The surface covered by this nanobody (VHH) lay on the helices of an archaeal Fe-S cluster protein, including the helix nearest its C-terminus. All structures and binding effects described here were predicted by computer, and none should be taken as a laboratory result.

Target sequence: MSYFFYENIMDHYKNPRNKGKLDFYDSEYGDSNPTCGDSVKIYLKVNGNKIEKISFEGSGCALSIASSSILTEMVKGTNLDDALNLSEKDIMNELGIKELGPNRIKCVALPVKVLKMAILSYKAKQL

Starting nanobody: EVQLVESGGGQVETGGSLRLSCQASGSTSSIVLMAWFRQRPGKEREFVATIDLSDGDTTYGSSVKGRFTISRDNAKSTVYLQMNSLKPEDTAVYYCYAHYRSDSSWGQGTQVTVSS

Predicted complex (target, then binder):
């Protein structure tokens, strides 16, 4: 059981999906967790209230990179409002993680926060 | 559906403080996140602060971090924005925002004016 979630984390860490900077994007947001040294920046290209393209840049622990990789895969093509409903629990479920300690859970929560902030920044521009 | 009403805006001198309130009504149990945005004169509307209603986690825009605090009351129907050490650059219409499931609501806005 724990073997499979380790493999899933290592796959996303070693082969991160959607890593890089978009050539064209409608919104971006970056943040860092100084406690563990993680940083994440997310770029969004939006079309018709859906995430048409998404990418991330980041550095940090394997869990932070893997979480960013799986998160961006989960929300690609989804509605912005549905993406705002996501939490770190959803990322943990996709990676097969049942529980994390308080410091490790921050590694998963950071990319989720950054995504939500990128979406809110986009929504603000549309007014 | 959710309705939002802001209050607490007004005029204050540089270095002063104001507390904004946002009262939510309607389907308030469905609210996932609440936030404050602002629109400064001649600028796009920008993010100020958010609070996640499930765990109380807060996030702040870089220009207000350390000066502004978002909080909620025990009834979970009202959020506040405590604004300290106000600057003329903080002059804006402040809007309350709520996200609930697949929809969102905006308040009508409250004016904050910080004089030199």
């Amino acid at each position: 059981m724990s073997y499979f979630f380790y493999e899933n984390i290592m796959d996303h860490y070693k082969n991160p999906r959607n890593k890089g900077k978009l050539d064209f994007y409608d919104s971006e947001y970056g943040d860092s967790n100084p406690t563990c040294g993680d940083s994440v920046k997310i770029y969004l290209k939006v079309n018709g209230n859906k995430i048409e393209k998404i990418s991330f840049e980041g550095s940090g622990c394997a869990l932070s990179i893997a979480s960013s990789s799986i998160l961006t895969e989960m929300v690609k093509g989804t509605n912005l409002d549905d993406a705002l409903n996501l939490s770190e629990k959803d990322i943990m479920n996709e990676l097969g993680i049942k529980e994390l300690g308080p410091n490790r859970i921050k590694c998963v929560a950071l990319p989720v926060k950054v995504l939500k902030m990128a979406i809110l920044s986009y929504k603000a521009k549309q007014l | 559906e959710v309705q939002l009403v802001e209050s607490g805006g007004g005029q204050v001198e540089t270095g002063g403080s104001l507390r904004l309130s946002c009262q939510a009504s309607g389907s308030t149990s469905s609210i996932v996140l609440m936030a404050w945005f602002r629109q400064r004169p001649g600028k796009e509307r920008e993010f100020v602060a958010t609070i996640d209603l499930s765990d109380g986690d807060t996030t702040y825009g870089s220009s207000v971090k350390g000066r502004f605090t978002i909080s909620r009351d025990n009834a979970k129907s009202t959020v506040y924005l405590q604004m300290n050490s106000l600057k003329p650059e903080d002059t804006a219409v402040y809007y309350c925002y709520a996200h609930y499931r697949s929809d969102s609501s905006w308040g009508q806005g409250t004016q904050v004016t910080v004089s030199s």

Residues are numbered sequentially along each chain, not by an antibody scheme. In the starting model, the binder's framework residues Phe37, Arg45, Phe47 and Trp106 covered the target's Met117, Leu120, Ala124 and Leu127. CDR2 lay by the target's Lys113 and Met117, and CDR3 reached its Asp81, Asp82, Leu84 and Asn85. Each variant was built on and compared with the template, meaning the best design up to that point. Substitutions always refer to the binder.

## Variant 1: position 103

Asp103Thr removed a negative charge from CDR3, where the aspartate had grazed the target's Asp81. The variant ranked about level with the starting design, which remained the template. Threonine made the same marginal contact. Neighbouring acids can repel each other, but these were probably too loosely associated for that to matter.

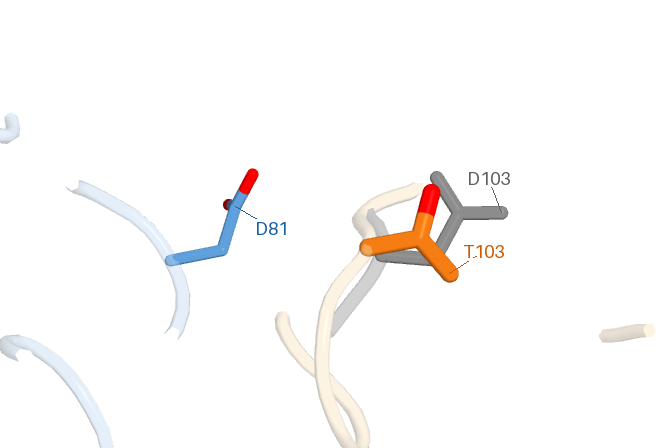
Asp103Thr beside the target's Asp81, with the old side chain in gray, the new one in orange and target residues in blue. In every panel, a dashed line is a polar contact in that particular model; the text follows the consensus of the predictions, so the two can differ.

## Variant 2: positions 32, 97 and 101

Val32Leu in CDR1 was combined with Tyr97Gly and Arg101Lys in CDR3. Val32 had brushed the target's Asn85, Tyr97 had rested against its Leu120 and Lys123, and the backbone of Arg101 had hydrogen-bonded to Asn85.

The result was a large predicted loss, and the template was kept. No reliable binding pose emerged, so new contacts could not be assigned. Deleting the aromatic ring at 97 was a plausible cause, since glycine leaves nothing to cover a leucine, but that substitution was not tested alone.

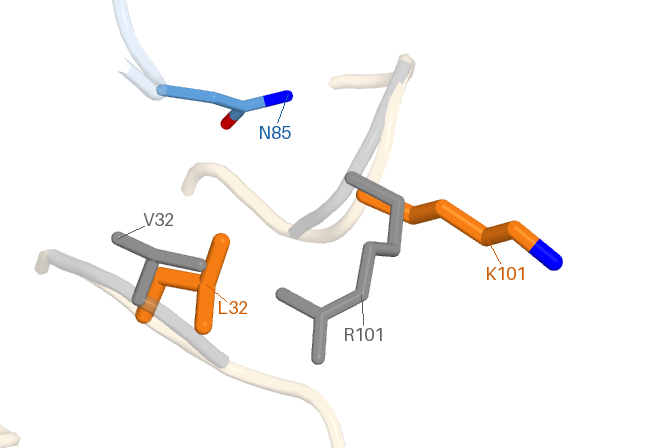
Arg101Lys and Val32Leu near the target's Asn85.

## Variant 3: position 52

Asp52Glu lengthened an acidic side chain in CDR2 that had only just reached the target's Lys116. This variant ranked higher and became the template. Glu52 formed a salt bridge with Lys116. The charge was unchanged, so the likely benefit was reach: an extra methylene let the carboxylate meet the lysine's amino group.

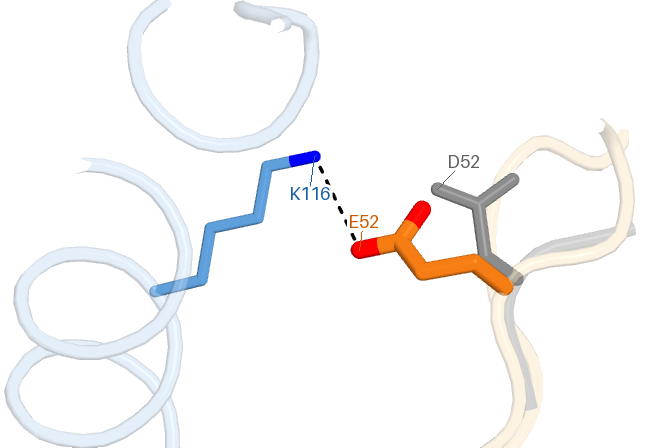
Asp52Glu and the target's Lys116.

## Variant 4: position 101

Arg101Gly stripped the side chain from a CDR3 residue whose backbone had hydrogen-bonded to the target's Asn85. The prediction was essentially unchanged, and the template retained arginine. Gly101 made the same bond. A main-chain contact can survive the loss of a side chain, and the arginine's length and charge apparently added little.

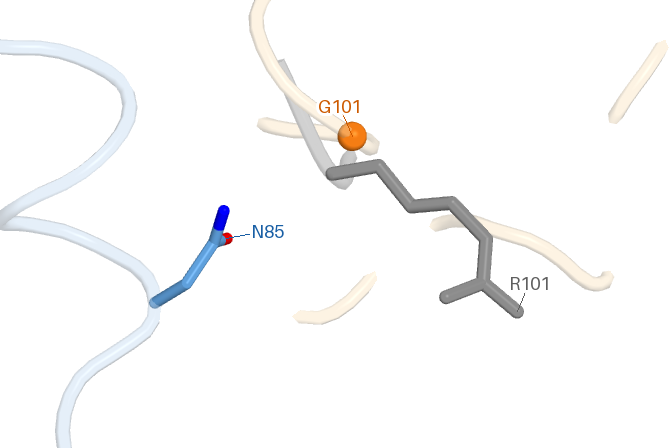
Arg101Gly next to the target's Asn85.

## Variant 5: positions 57, 101 and 102

Asp57Val in CDR2 accompanied Arg101Ser and Ser102Phe in CDR3. Asp57 had lightly touched the target's Lys113, and Arg101 had its backbone bond to Asn85. In this template, Ser102 made only glancing contact with the target's Asp81, Asp82 and Asn85.

The combination was expected to hurt binding and was not carried forward. Ser101 preserved the backbone bond, Val57 had no consistent partner, and Phe102 merely skimmed the aspartates. Removing an acid near a lysine, or placing a nonpolar ring beside carboxylates, could each have contributed.

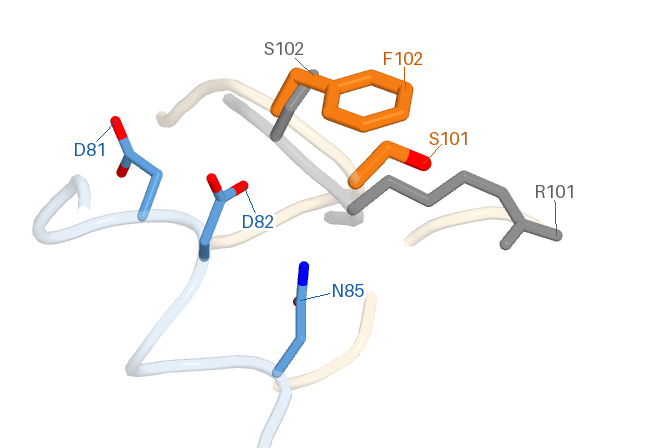
Ser102Phe and Arg101Ser with the target's Asp81, Asp82 and Asn85.

## Variant 6: position 33

Leu33Gly removed a CDR1 side chain that had packed against the target's Leu120. The variant was inferior by the score, so leucine stayed. Gly33 had no lasting contact, and the binder's Thr50 and Thr59 also lost their packing on the target's Met117. This suggested that hydrophobic bulk at 33 both covered the target and helped seat the neighbouring CDR2.

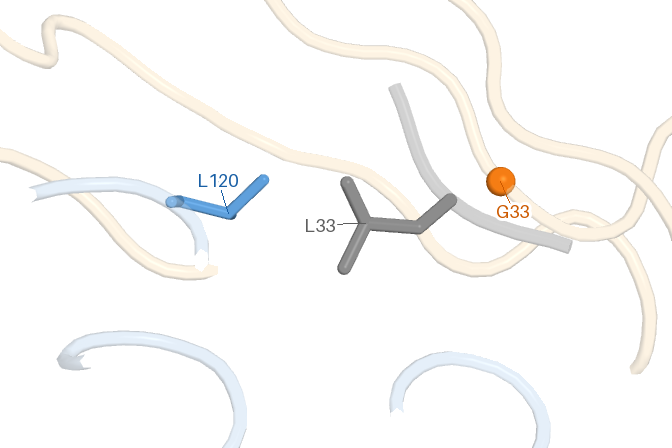
Leu33Gly opposite the target's Leu120.

## Variant 7: position 32

Val32Tyr put a large aromatic residue in CDR1, where valine had been at the fringe of the target's Leu84 and Asn85. It ranked lower than the template and was dropped. Tyr32 did pack against Asn85, so closer contact was not sufficient for a better design. The ring may have been awkward to accommodate, but the contacts did not explain the loss.

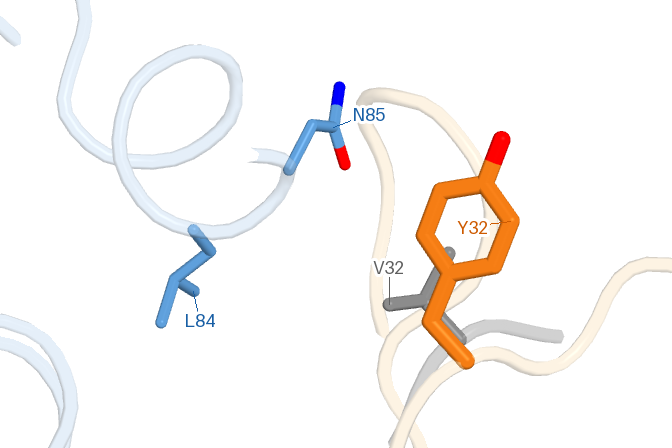
Val32Tyr beside the target's Leu84 and Asn85.

## Variant 8: position 59

Thr59Val exchanged a hydroxyl for a methyl group in CDR2, where threonine had lain against the target's Lys113 and Met117. Neither a gain nor a loss was predicted, and the template stood. Valine, which has nearly the same shape, packed on the same residues. The hydroxyl therefore seemed dispensable, as would fit a contact with methionine and the hydrocarbon part of a lysine.

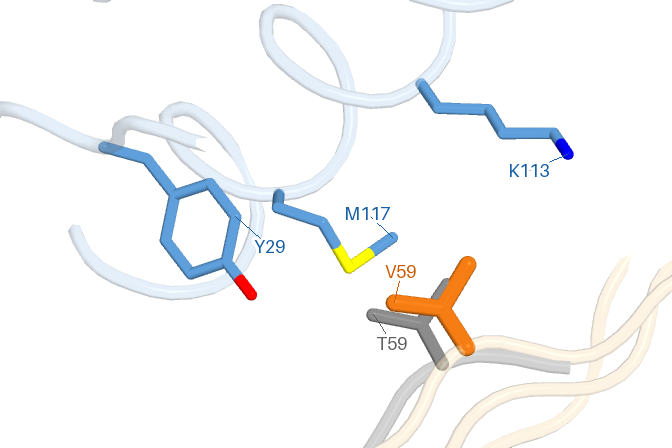
Thr59Val with the target's Tyr29, Lys113 and Met117.

## Variant 9: positions 59, 97, 102 and 103

Thr59Asp was made together with Tyr97Gln, Ser102Gly and Asp103Val. Thr59 had packed on the target's Lys113 and Met117, and Tyr97 on its Leu120. Ser102 and Asp103 had been only loosely in touch with the polar patch around the target's Asp81.

This variant ranked far lower and was discarded. The model could not place it on the target with confidence. A charge beside Met117 and a polar amide in place of the ring on Leu120 might both have spoiled nonpolar packing, although the individual effects could not be separated.

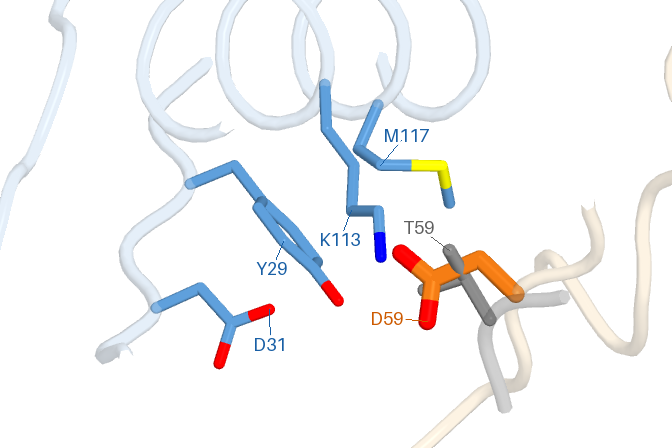
Thr59Asp near the target's Tyr29, Asp31, Lys113 and Met117.

## Variant 10: position 99

His99Arg introduced a long, positively charged side chain into CDR3. The histidine had packed against the target's Asp81 and Leu84 while hydrogen-bonding to the Asp81 backbone and to Asn85.

The predicted loss was large, and the template kept histidine. No dependable pose was found for the variant. Arginine might look suitable beside the target's aspartates, but the site probably depended more on geometry than on charge. A compact imidazole can pack and form hydrogen bonds on both sides of its ring, an arrangement arginine would struggle to reproduce.

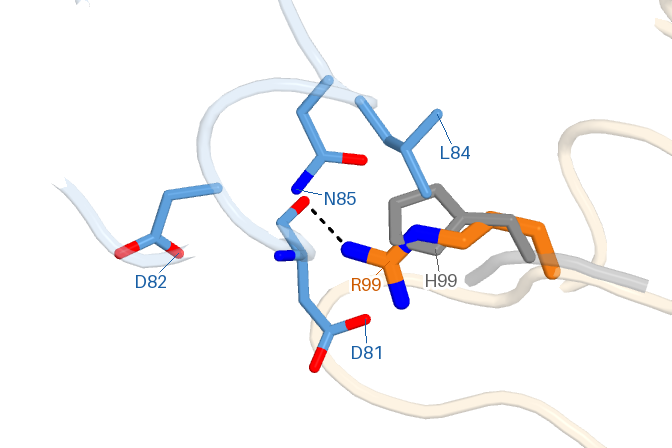
His99Arg among the target's Asp81, Asp82, Leu84 and Asn85.

## Variant 11: position 104

Ser104Ala removed a hydroxyl from CDR3, where serine had made faint contact with the target's Asp81 and Lys123. By the score it was inferior, and it was not adopted. Ala104 made no steady contact. The hydroxyl may have suited these charged surroundings or supported the loop's shape, but such weak contacts left the cause uncertain.

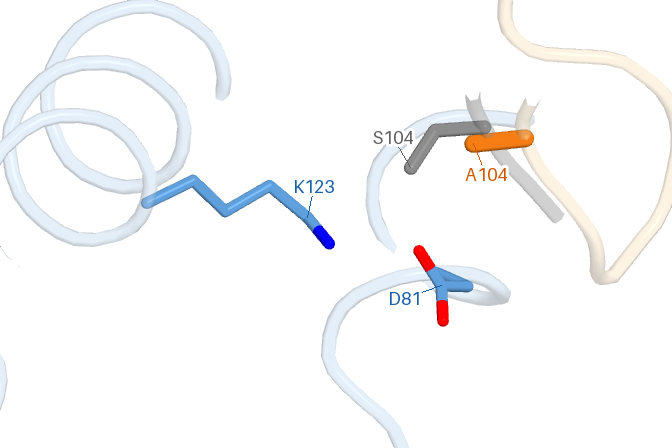
Ser104Ala with the target's Asp81 and Lys123.

## Variant 12: positions 57, 99, 102 and 103

Asp57Phe was joined by His99Met, Ser102Asn and Asp103Asn. His99 had supplied packing and hydrogen bonds across the target's Asp81, Leu84 and Asn85. The others had been peripheral, with Asp57 near the target's Lys113, and Ser102 and Asp103 near its Asp81.

The set was expected to hurt binding severely, and the template was unchanged. The binder's position on the target was left uncertain. Methionine cannot replace histidine's hydrogen bonding, which made it the leading suspect in light of variant 10, though the accompanying substitutions could also have mattered.

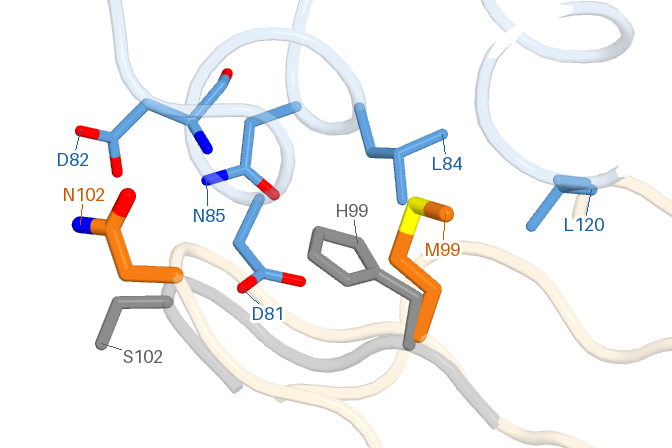
His99Met and Ser102Asn with the target's Asp81, Asp82, Leu84, Asn85 and Leu120.

## Variant 13: positions 32, 59 and 103

Val32Ile, Thr59Ala and Asp103Thr were spread across the CDRs. Val32 had skirted the target's Leu84 and Asn85, Thr59 had packed on its Lys113 and Met117, and Asp103 had grazed its Asp81.

Together they gave a predicted gain, and all passed into the new template. Ile32 packed on Asn85, Ala59 kept only Met117, and Thr103 had no regular partner. Elsewhere, the binder's Phe47 and Thr50 gained packing on the target's Leu120, and the backbone of its Thr58 hydrogen-bonded to Lys113. The binder may have settled differently against the helix. Asp103Thr had been neutral on the starting design, which pointed towards the other substitutions without singling out either.

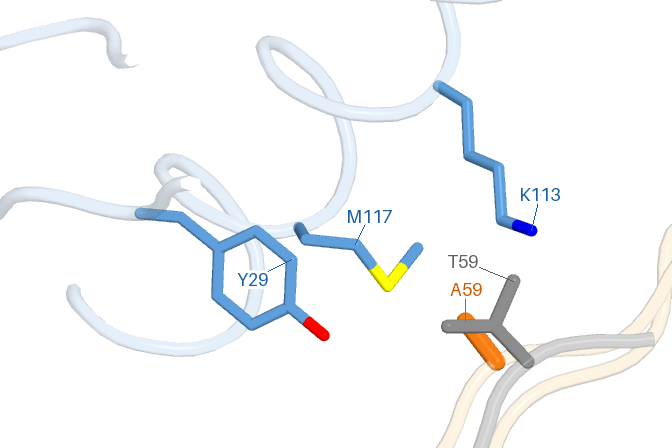
Thr59Ala with the target's Tyr29, Lys113 and Met117.

## Variant 14: positions 50, 97, 99 and 102

Thr50Ala in CDR2 came with Tyr97Leu, His99Tyr and Ser102Tyr in CDR3. Thr50 and Tyr97 had both packed on the target's Leu120. His99 had its network with the target's Asp81, Leu84 and Asn85, and Ser102 had just touched Asp81.

The variant was far inferior by the score and was set aside. Ala50 packed on Met117 instead, and Leu97 lost steady contact. Tyr99 kept the Leu84 packing and the Asn85 bond but lost Asp81, while Tyr102 lay against Asn85.

The binder's Glu44, Arg45 and Phe47 picked up the target's Lys125, Ala124 and Tyr29, respectively. However, Phe47 left Leu120, and both Ile32 and the Arg101 backbone parted from Asn85. The pose appeared to have shifted, with new peripheral contacts failing to compensate for those lost at Leu120 and Asp81.

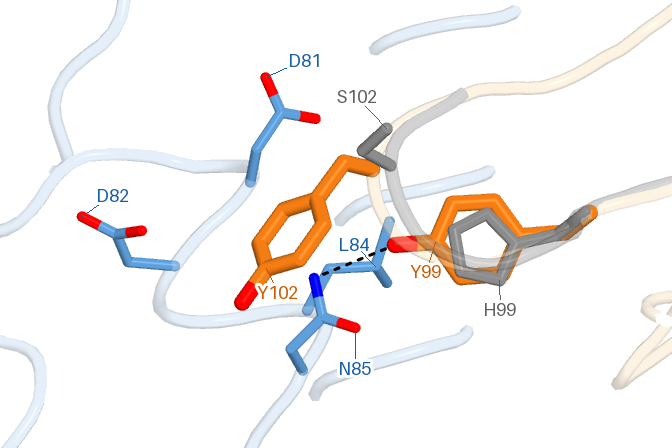
His99Tyr and Ser102Tyr with the target's Asp81, Asp82, Leu84 and Asn85, the earlier binder being laid onto the variant's pose.

## Variant 15: positions 32, 33, 59 and 101

Ile32Thr and Leu33Phe in CDR1 were combined with Ala59Ile and Arg101Gly. Ile32 had packed on the target's Asn85, Leu33 on its Leu120 and Ala59 on its Met117. Arg101 had bonded to Asn85 through its backbone.

This variant ranked higher and replaced the template. Phe33 spanned the target's Leu84, Lys116 and Leu120, and Ile59 reached both Lys113 and Met117. Gly101 kept the backbone bond, while Thr32 had no stable contact.

The binder's Arg45 and Tyr97 gained packing on the target's Ala124 and Lys123, respectively, and Ser102 hydrogen-bonded to Asp82. In exchange, the binder's Thr50 left Leu120, and the backbones of its Thr58 and Tyr60 lost their bonds to the target's Lys113 and Tyr29. Fuller hydrophobic packing at 33 and 59 was a reasonable explanation for the gain, but neither substitution was isolated.

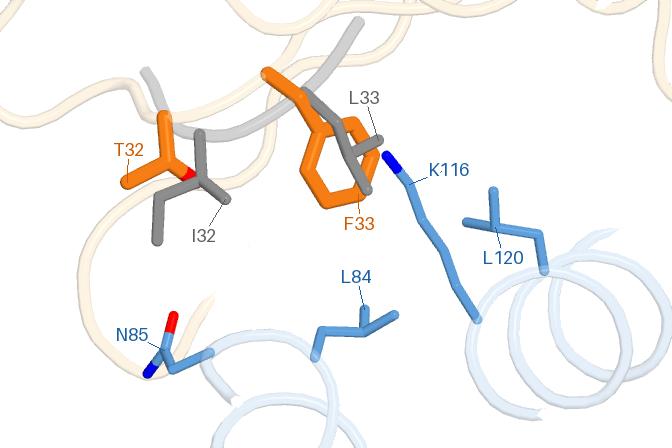
Leu33Phe and Ile32Thr with the target's Leu84, Asn85, Lys116 and Leu120.

## The resulting design

Variant 15 was the best overall. It ranked far higher than the starting design, and its interface was predicted with confidence. Relative to the start, it carried Val32Thr, Leu33Phe, Asp52Glu, Thr59Ile, Arg101Gly and Asp103Thr.

Final nanobody: EVQLVESGGGQVETGGSLRLSCQASGSTSSITFMAWFRQRPGKEREFVATIELSDGDTIYGSSVKGRFTISRDNAKSTVYLQMNSLKPEDTAVYYCYAHYGSTSSWGQGTQVTVSS

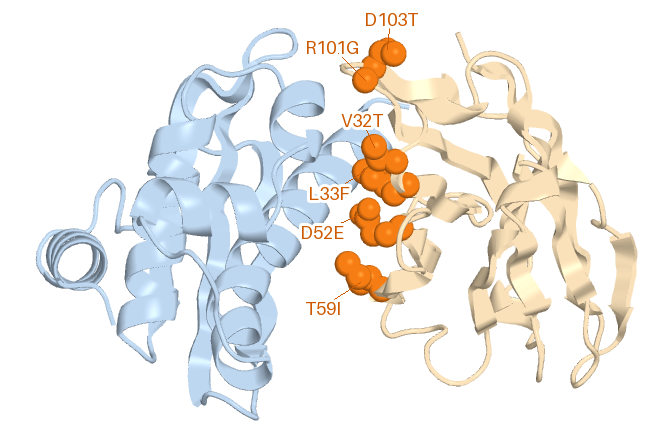
The whole final complex, with the target in pale blue, the binder in pale orange and side chains that differ from the start as orange spheres.

## What the predictions favored

The predictions favored broad hydrophobic cover of the target's Met117, Leu120, Ala124 and Leu127. The binder's Phe37, Arg45, Phe47 and Trp106 supplied much of it, though they were never varied. Tyr97 and a large nonpolar residue at 33 added to the cover of Leu120, with Phe33 also reaching Leu84. Position 59 accepted uncharged side chains able to pack on Met117.

Polar contacts appeared to need the right length and shape. Glutamate at binder position 52 reached the target's Lys116 better than aspartate, and histidine at 99 fitted its Asp81, Leu84 and Asn85. Serine was preferred to alanine at 104, and Ser102 offered a hydrogen bond to the target's Asp82. Position 101 bonded through its backbone and needed no side chain, while 103 tolerated threonine.

The models argued against glycine at 33, tyrosine at 32 and replacing His99. Every variant lacking Tyr97 also ranked far lower, and aspartate at 59 and aromatic residues at 102 appeared only in predicted losses, but those warnings were less certain because other substitutions always came with them.